The starting design is a 122-residue nanobody set against an HTH LytTR-type domain-containing protein from Runella sp. Every structure and every change in binding described here comes from computation, and none has been checked by experiment.

Target sequence: MNSFVTPLLNTAFPNYLSVLGGRHKIRFDEITLIEGQRNYTLFKCIDATQILTSKSLSWYQKCLPPYLFRVHKSYFVNLTFIVAFDGETIQLANGQRVVVSRRRRSAVRRLVRLS

Starting nanobody: QVQLQESGGGLVQAGGSLRLSCAASGNTSSIYFYGWYRQAPGKEREFVAGIGSNGFINYADSVKGRFTISRDNAKNTVYLQMNSLKPEDTAVYYCAVLVRTNPLGRISRAYWGQGTQVTVSS

Backbone model:
Amino acid sequence: MNSFVTPLLNTAFPNYLSVLGGRHKIRFDEITLIEGQRNYTLFKCIDATQILTSKSLSWYQKCLPPYLFRVHKSYFVNLTFIVAFDGETIQLANGQRVVVSRRRRSAVRRLVRLS
Amino acid sequence: QVQLQESGGGLVQAGGSLRLSCAASGNTSSIYFYGWYRQAPGKEREFVAGIGSNGFINYADSVKGRFTISRDNAKNTVYLQMNSLKPEDTAVYYCAVLVRTNPLGRISRAYWGQGTQVTVSS
């Protein structure tokens, strides 16, 4: 369903994710980091708000725009908030630092360079 | 494609104030975030304050209530008003901006200023 991106994005794709049964809306472009554990997902936003949900990180993967990119088994980062990358660790615009898994470092380096 | 010019650093006594400026020039229409960062000797560069094109503002906990970030859209300039300065605020302060370079991919590029020294004496 969400893997069929083109028609949904062209017609009515929302700019936000509805979570907690629709009680909260999180704008995709305000998320800096999505952090997962086995059964829970924590959304961290640029304004310092955090929303915890009872769904796993993999449940959200098909709902996310491509700029929310997987950099670690436990992290998606918003590529548009990267301010620095030293080859191992991303610094996000709000000061958060995220370690990139070794096998994903080349992909992140290319995305940051190609910007 | 974006150049940053920082100004306003200097020497000040504890309890004093400084105002830093960062003027952006070049292809500035795609800037969506201005940030201030600082680096003290022997420490990693740390976030101080940020302001987005949509008006959101965020501060590091260590500066909340003392520092104020603001922006003049007409001049493409961001300011950092630093009040109640402490010796621990001594650092090189850097301005950075995020620029969208790919509208479909939402990829960003960071541009950094050269930094301005702030020294707070006791």

Residues are numbered sequentially along each chain, not by an antibody scheme. The nanobody binds with its framework as well as its three CDR loops. Its Tyr37, Leu98, Ala110 and Trp112 gather around Val83 on a target strand, while framework Glu44 forms a salt bridge with target Arg97. CDR1 lies against target Ile46, Thr80, Phe81 and Ala93, CDR2 meets target Ile46, and CDR3 extends to target Tyr67 and Ser115.

Each round mutates the baseline, the best nanobody so far.

## Round 1: positions 98 and 107

Mutating leucine 98 to valine and isoleucine 107 to asparagine lowers predicted affinity. The shorter Val98 still touches target Phe81 but no longer reaches Val83, while Asn107 stays against target Ser115. The pose shifts, and the nanobody's Arg45 and Trp112 lose hydrogen bonds. Poorer packing at Val83 may contribute. The start remains the baseline.

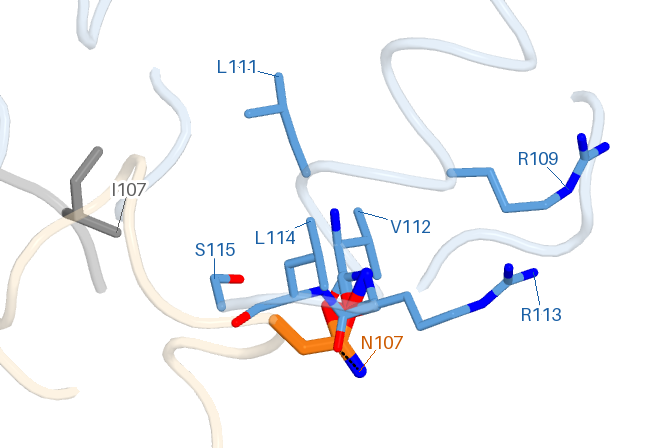
Isoleucine 107 to asparagine near target Leu114 and Ser115, with the old binder laid onto the new pose and, as in all close-ups, the old side chain gray, the new orange and the target blue. Throughout, dashed lines are the polar contacts of just the one model drawn; the text goes by what most predictions agree on, which may be fewer bonds.

## Round 2: positions 107 and 108

With isoleucine 107 changed to histidine and serine 108 to isoleucine, predicted affinity falls sharply. Ser108 had rested on target Thr80 and hydrogen-bonded to the backbone of target Leu79. A branched hydrocarbon may fit badly there, but the variant cannot be placed reliably, so its contacts are unknown. Both mutations are dropped.

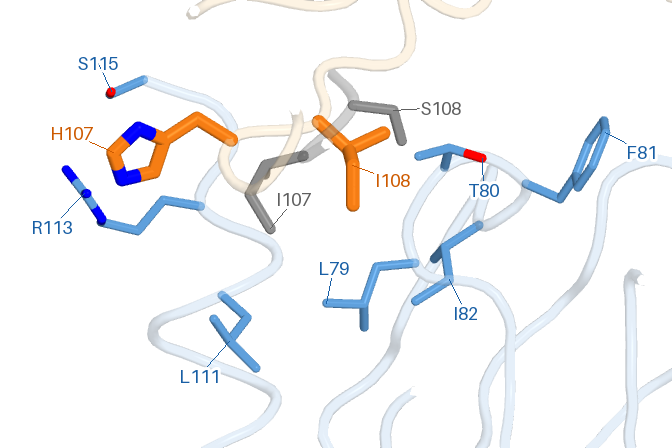
Serine 108 to isoleucine and isoleucine 107 to histidine, near target Leu79, Thr80 and Ser115.

## Round 3: positions 33 and 54

Phenylalanine 33 becomes tryptophan, asparagine 54 becomes arginine, and predicted affinity rises. In CDR1, Trp33 covers the same target Ile46 and Ala93 with a larger ring. In CDR2, Asn54 only grazed target Glu30, whereas Arg54 forms a salt bridge with it, although it also approaches the like-charged target Arg27. Either mutation could be helping, and both enter the baseline.

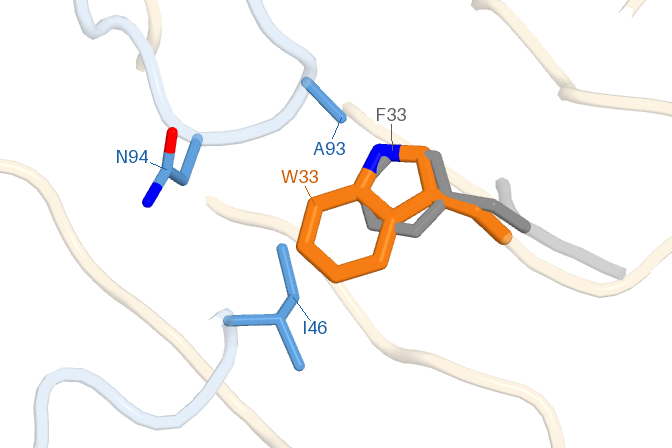
Phenylalanine 33 to tryptophan, beside target Ile46, Ala93 and Asn94.

## Round 4: positions 107 and 110

Predicted affinity falls when isoleucine 107 becomes leucine and alanine 110 becomes isoleucine. Leu107 lets go of target Ser115, and Ile110 only brushes target Val83, where alanine sat snugly. The pose moves, pulling the nanobody's Tyr32 off target Thr80. Extra bulk at 110 may be unsettling the fit. The baseline stands.

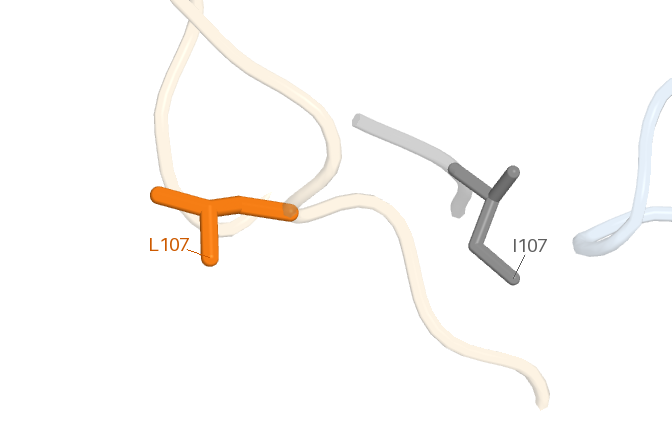
Isoleucine 107 to leucine, with the old binder laid onto the new pose and no target residue close enough to draw.

## Round 5: positions 52 and 103

Changing glycine 52 and proline 103 both to leucine raises predicted affinity. Gly52 made no lasting contact, but Leu52 reaches from CDR2 to target Phe81, plausibly burying more of its hydrophobic ring. Position 103 has no stable contact before or after, making Leu52 the likelier contributor. Both are carried forward.

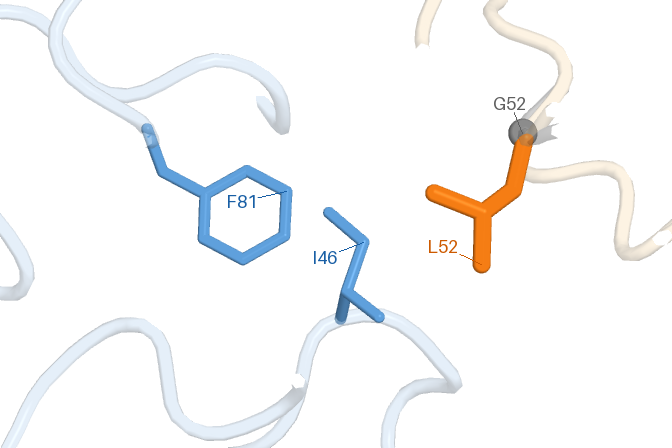
Glycine 52 to leucine, with target Ile46 and Phe81.

## Round 6: positions 103, 108 and 110

Leucine 103 returns to proline, serine 108 becomes glutamine and alanine 110 becomes valine, leaving predicted affinity about level. The pose shifts. Gln108 still lies on target Thr80 but lacks the hydrogen bond serine now makes to that residue's backbone, and Val110 keeps target Val83. Pro103 merely skims the target. The set is tolerated but not adopted.

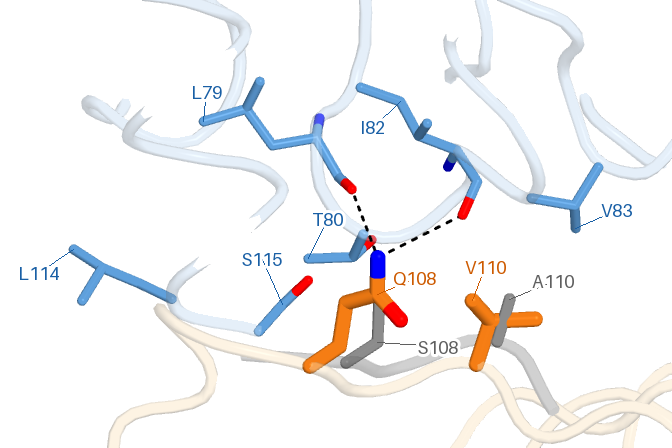
Serine 108 to glutamine and alanine 110 to valine, near target Thr80 and Val83.

## Round 7: positions 32 and 108

Tyrosine 32 to arginine, together with serine 108 to isoleucine, brings a large fall in predicted affinity. Arg32 stays on target Phe81 and hydrogen-bonds to target Asp29 and Thr80. Ile108 trades serine's bond to target Thr80 for one to Ser115. These contacts do not explain the loss, though Ile108 also featured in round 2. Neither mutation is kept.

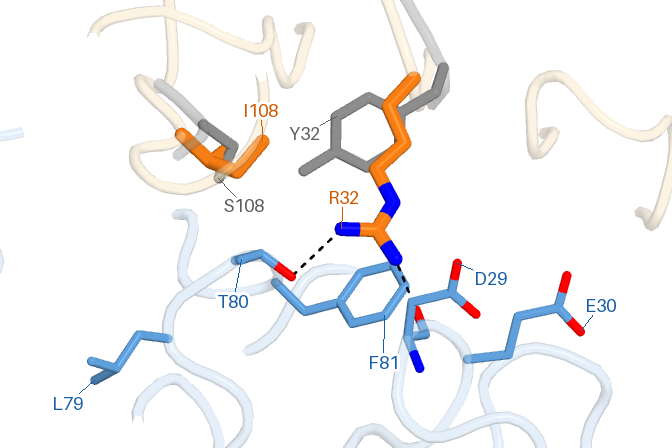
Tyrosine 32 to arginine and serine 108 to isoleucine, near target Asp29, Thr80 and Phe81.

## Round 8: positions 32 and 56

Predicted affinity holds steady with tyrosine 32 mutated to asparagine and phenylalanine 56 to threonine. Asn32 gives up target Thr80 and Phe81, while Thr56 touches target Asp47 as phenylalanine did. Neither ring appears essential, although new contacts from the nanobody's Leu52 and Arg54 may compensate. The baseline is unchanged.

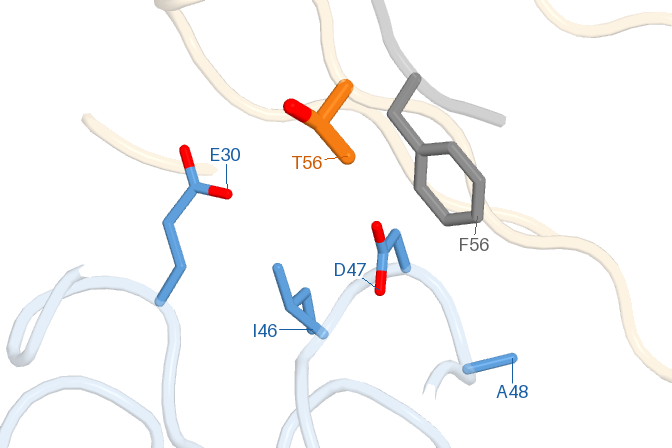
Phenylalanine 56 to threonine, near target Glu30, Ile46 and Asp47.

## Round 9: positions 98 and 110

Replacing leucine 98 with proline and alanine 110 with tyrosine makes predicted affinity fall steeply. Both original residues touched target Val83, and the variant has no trustworthy pose. Proline could distort the base of CDR3, and tyrosine could crowd the space alanine occupied. The pair is discarded.

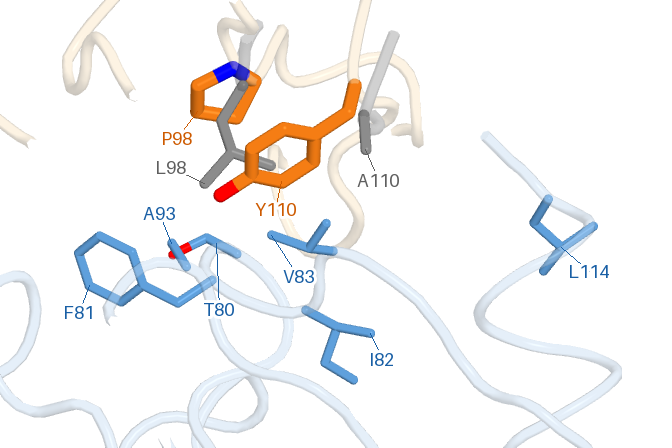
Alanine 110 to tyrosine and leucine 98 to proline, around target Phe81 and Val83.

## Round 10: positions 56 and 107

Phenylalanine 56 to methionine and isoleucine 107 to histidine leave predicted affinity much the same. Flexible Met56 keeps target Asp47 and adds Glu30. His107 touches target Ser115, which isoleucine does not steadily hold in this baseline. Since histidine is tolerated here, Ile108 looks the likelier cause of the fall in round 2. The baseline stays.

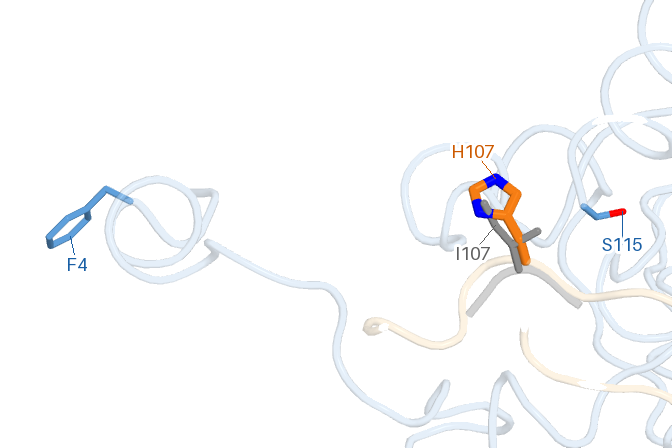
Isoleucine 107 to histidine, with target Phe4 and Ser115.

## Round 11: positions 100, 101 and 105

Arginine 100 becomes leucine, threonine 101 isoleucine and glycine 105 leucine, and predicted affinity rises. None of the old residues held the target, and of the new ones only Ile101 does, against Ser115. The two leucines might influence the shape of CDR3, but the contacts cannot show this. All three join the baseline.

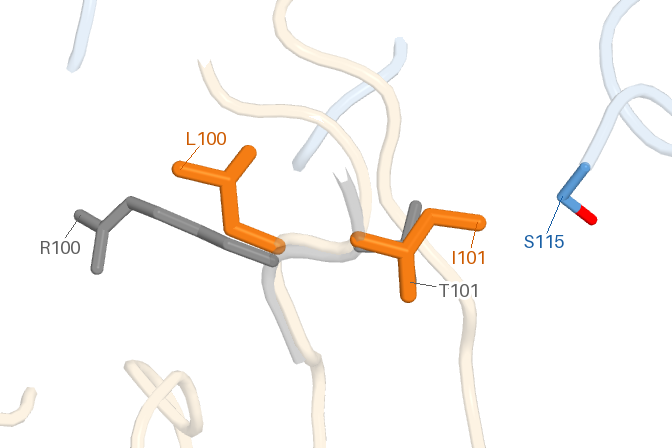
Threonine 101 to isoleucine and arginine 100 to leucine, with target Ser115.

## Round 12: positions 52, 56 and 110

Predicted affinity drops on mutating leucine 52 to valine, phenylalanine 56 to isoleucine and alanine 110 to glycine. Val52 touches target Ile46 instead of Phe81, and Gly110, lacking a side chain, loses target Val83. Ile56 preserves the contacts with target Ile46 and Asp47. Thinner cover over Phe81 and Val83 is a plausible cause, and the baseline is retained.

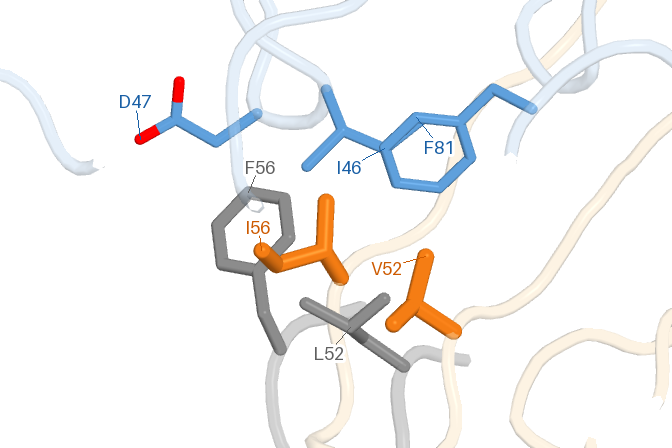
Phenylalanine 56 to isoleucine and leucine 52 to valine, near target Ile46, Asp47 and Phe81.

## Round 13: positions 101 and 106

When isoleucine 101 becomes valine and arginine 106 becomes aspartate, predicted affinity falls a long way. Val101 no longer reaches target Ser115. Asp106 still meets target Tyr67, but a short acidic side chain may suit that aromatic ring less well than a long cationic one. Both are set aside.

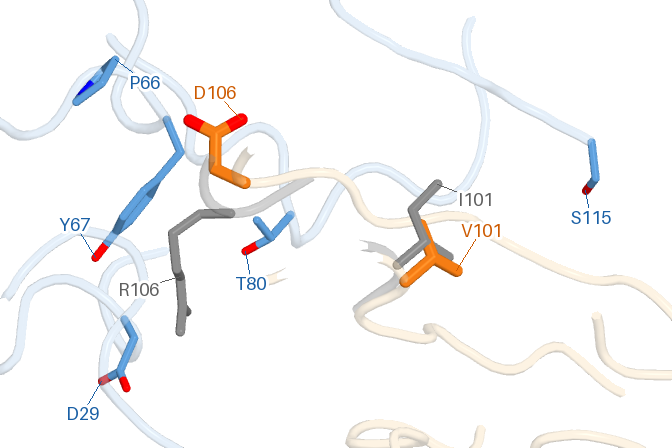
Arginine 106 to aspartate and isoleucine 101 to valine, near target Tyr67 and Ser115.

## Round 14: positions 52, 58 and 98

Leucine 52 to glutamate, asparagine 58 to aspartate and leucine 98 to arginine together cut predicted affinity heavily. No dependable pose emerges. Both leucines had lain on target Phe81, so the likely problem is burying charges against a hydrophobic surface. Asn58 had only a marginal contact. Nothing is carried forward.

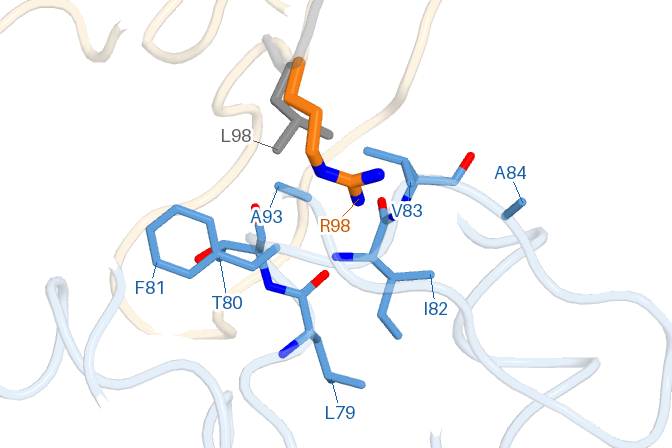
Leucine 98 to arginine near target Phe81 and Val83, with the variant laid onto the earlier design's pose.

## Round 15: positions 54 and 101

Mutating arginine 54 to isoleucine and isoleucine 101 to valine lowers predicted affinity. Uncharged Ile54 forfeits the salt bridge with target Glu30, and Val101 again misses target Ser115. The fall is smaller than in round 13, which also had Val101, suggesting that Asp106 was costly there. The baseline holds.

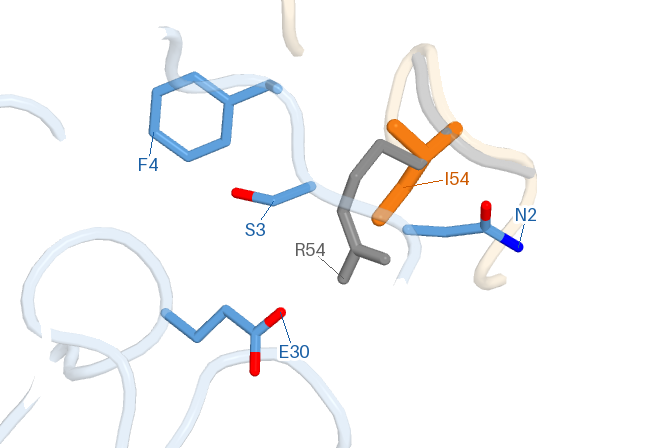
Arginine 54 to isoleucine, near target Phe4 and Glu30.

## Round 16: positions 58, 107 and 108

A large fall in predicted affinity follows asparagine 58 to phenylalanine, isoleucine 107 to leucine and serine 108 to threonine. Phe58 gains packing on target Ile46 and Asp47, Leu107 loosens from target Ser115, and Thr108 stays on target Thr80. The contacts hardly account for so large a loss, but threonine, like isoleucine, branches next to the backbone. The variant is dropped.

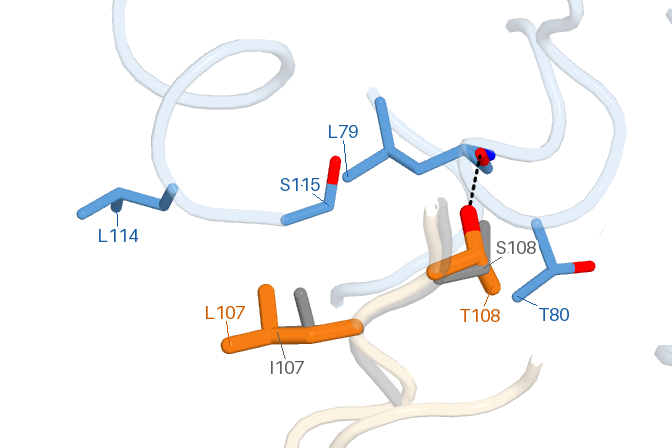
Serine 108 to threonine and isoleucine 107 to leucine, near target Thr80, Leu114 and Ser115.

## Round 17: positions 56 and 98

With phenylalanine 56 changed to leucine and leucine 98 to tyrosine, predicted affinity falls markedly. Leu56 keeps the old contacts and adds target Glu30. Tyr98 holds target Val83 but swaps Phe81 for Ala93, and the nanobody's Glu44 and Arg45 lose contacts with target Arg97. The larger ring may disturb the central fit. Neither mutation is adopted.

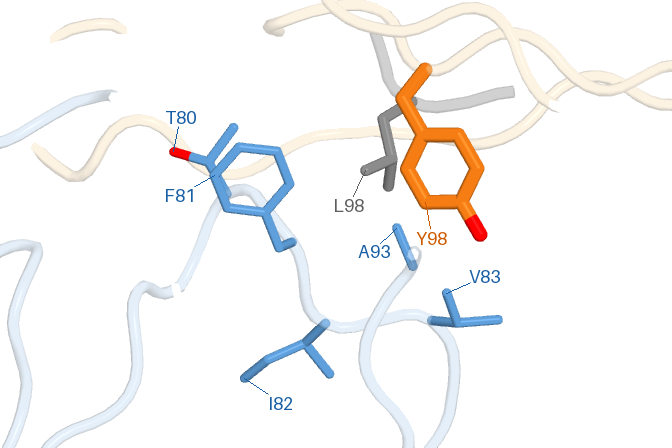
Leucine 98 to tyrosine, among target Phe81, Val83 and Ala93.

## Round 18: positions 108 and 109

Serine 108 becomes threonine, arginine 109 becomes glutamate, and predicted affinity falls sharply. Thr108 remains on target Thr80. Arg109 had hydrogen-bonded to the backbone of target Ser115, whereas Glu109 lies against target Arg113, and the nanobody's Ile101 also leaves Ser115. Because Ser115 ends the modelled chain, its carboxylate may repel glutamate, though Thr108 could also be responsible. The baseline is kept.

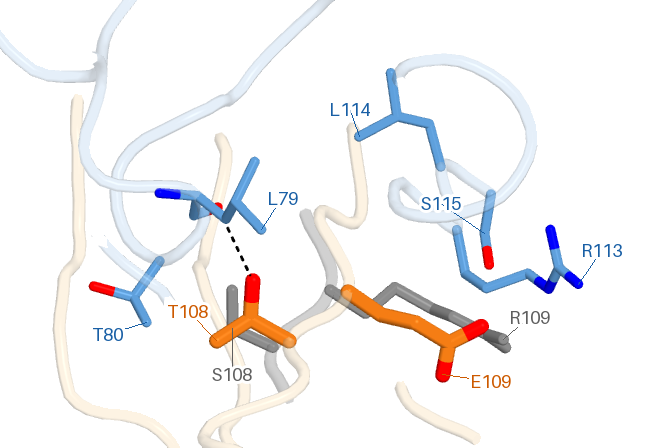
Serine 108 to threonine and arginine 109 to glutamate, near target Thr80, Arg113 and Ser115.

## The resulting design

The best design is the round 11 baseline, carrying Trp33, Leu52, Arg54, Leu100, Ile101, Leu103 and Leu105. Its predicted affinity is far above that of the start, and its interface is modelled with confidence.

Final nanobody: QVQLQESGGGLVQAGGSLRLSCAASGNTSSIYWYGWYRQAPGKEREFVAGILSRGFINYADSVKGRFTISRDNAKNTVYLQMNSLKPEDTAVYYCAVLVLINLLLRISRAYWGQGTQVTVSS

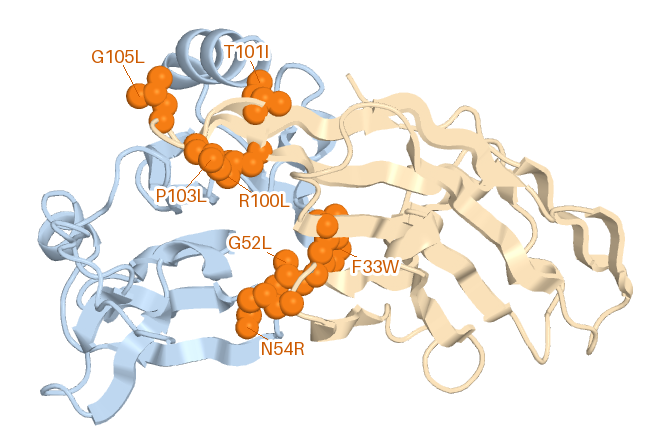
The whole final complex, with the target pale blue, the binder pale orange and the side chains that differ from the start as orange spheres.

## What this target wants

Since mutations always came in groups, preferences at single positions are inferences. The predictions favor close-fitting hydrophobic cover over target Phe81 and Val83: leucines at nanobody positions 52 and 98, and a small side chain such as alanine at 110. Trp33 covers target Ile46 and Ala93, and the unmutated framework residues Tyr37, Glu44, Arg45, Phe47 and Trp112 support this core.

Around the edge, the predictions favor the nanobody's Arg54 opposite target Glu30, its Arg106 on target Tyr67, and its Ile101 and Arg109 at target Ser115. Contacts with Ser115 deserve caution, as the natural chain may continue beyond it. Nanobody positions 32, 56 and 107 tolerate some substitutions.

The predictions argue against charge at 52 or 98, any of the tested replacements for Leu98, glycine or large residues at 110, acidic residues at 106 or 109, and isoleucine or threonine in place of the small, polar Ser108.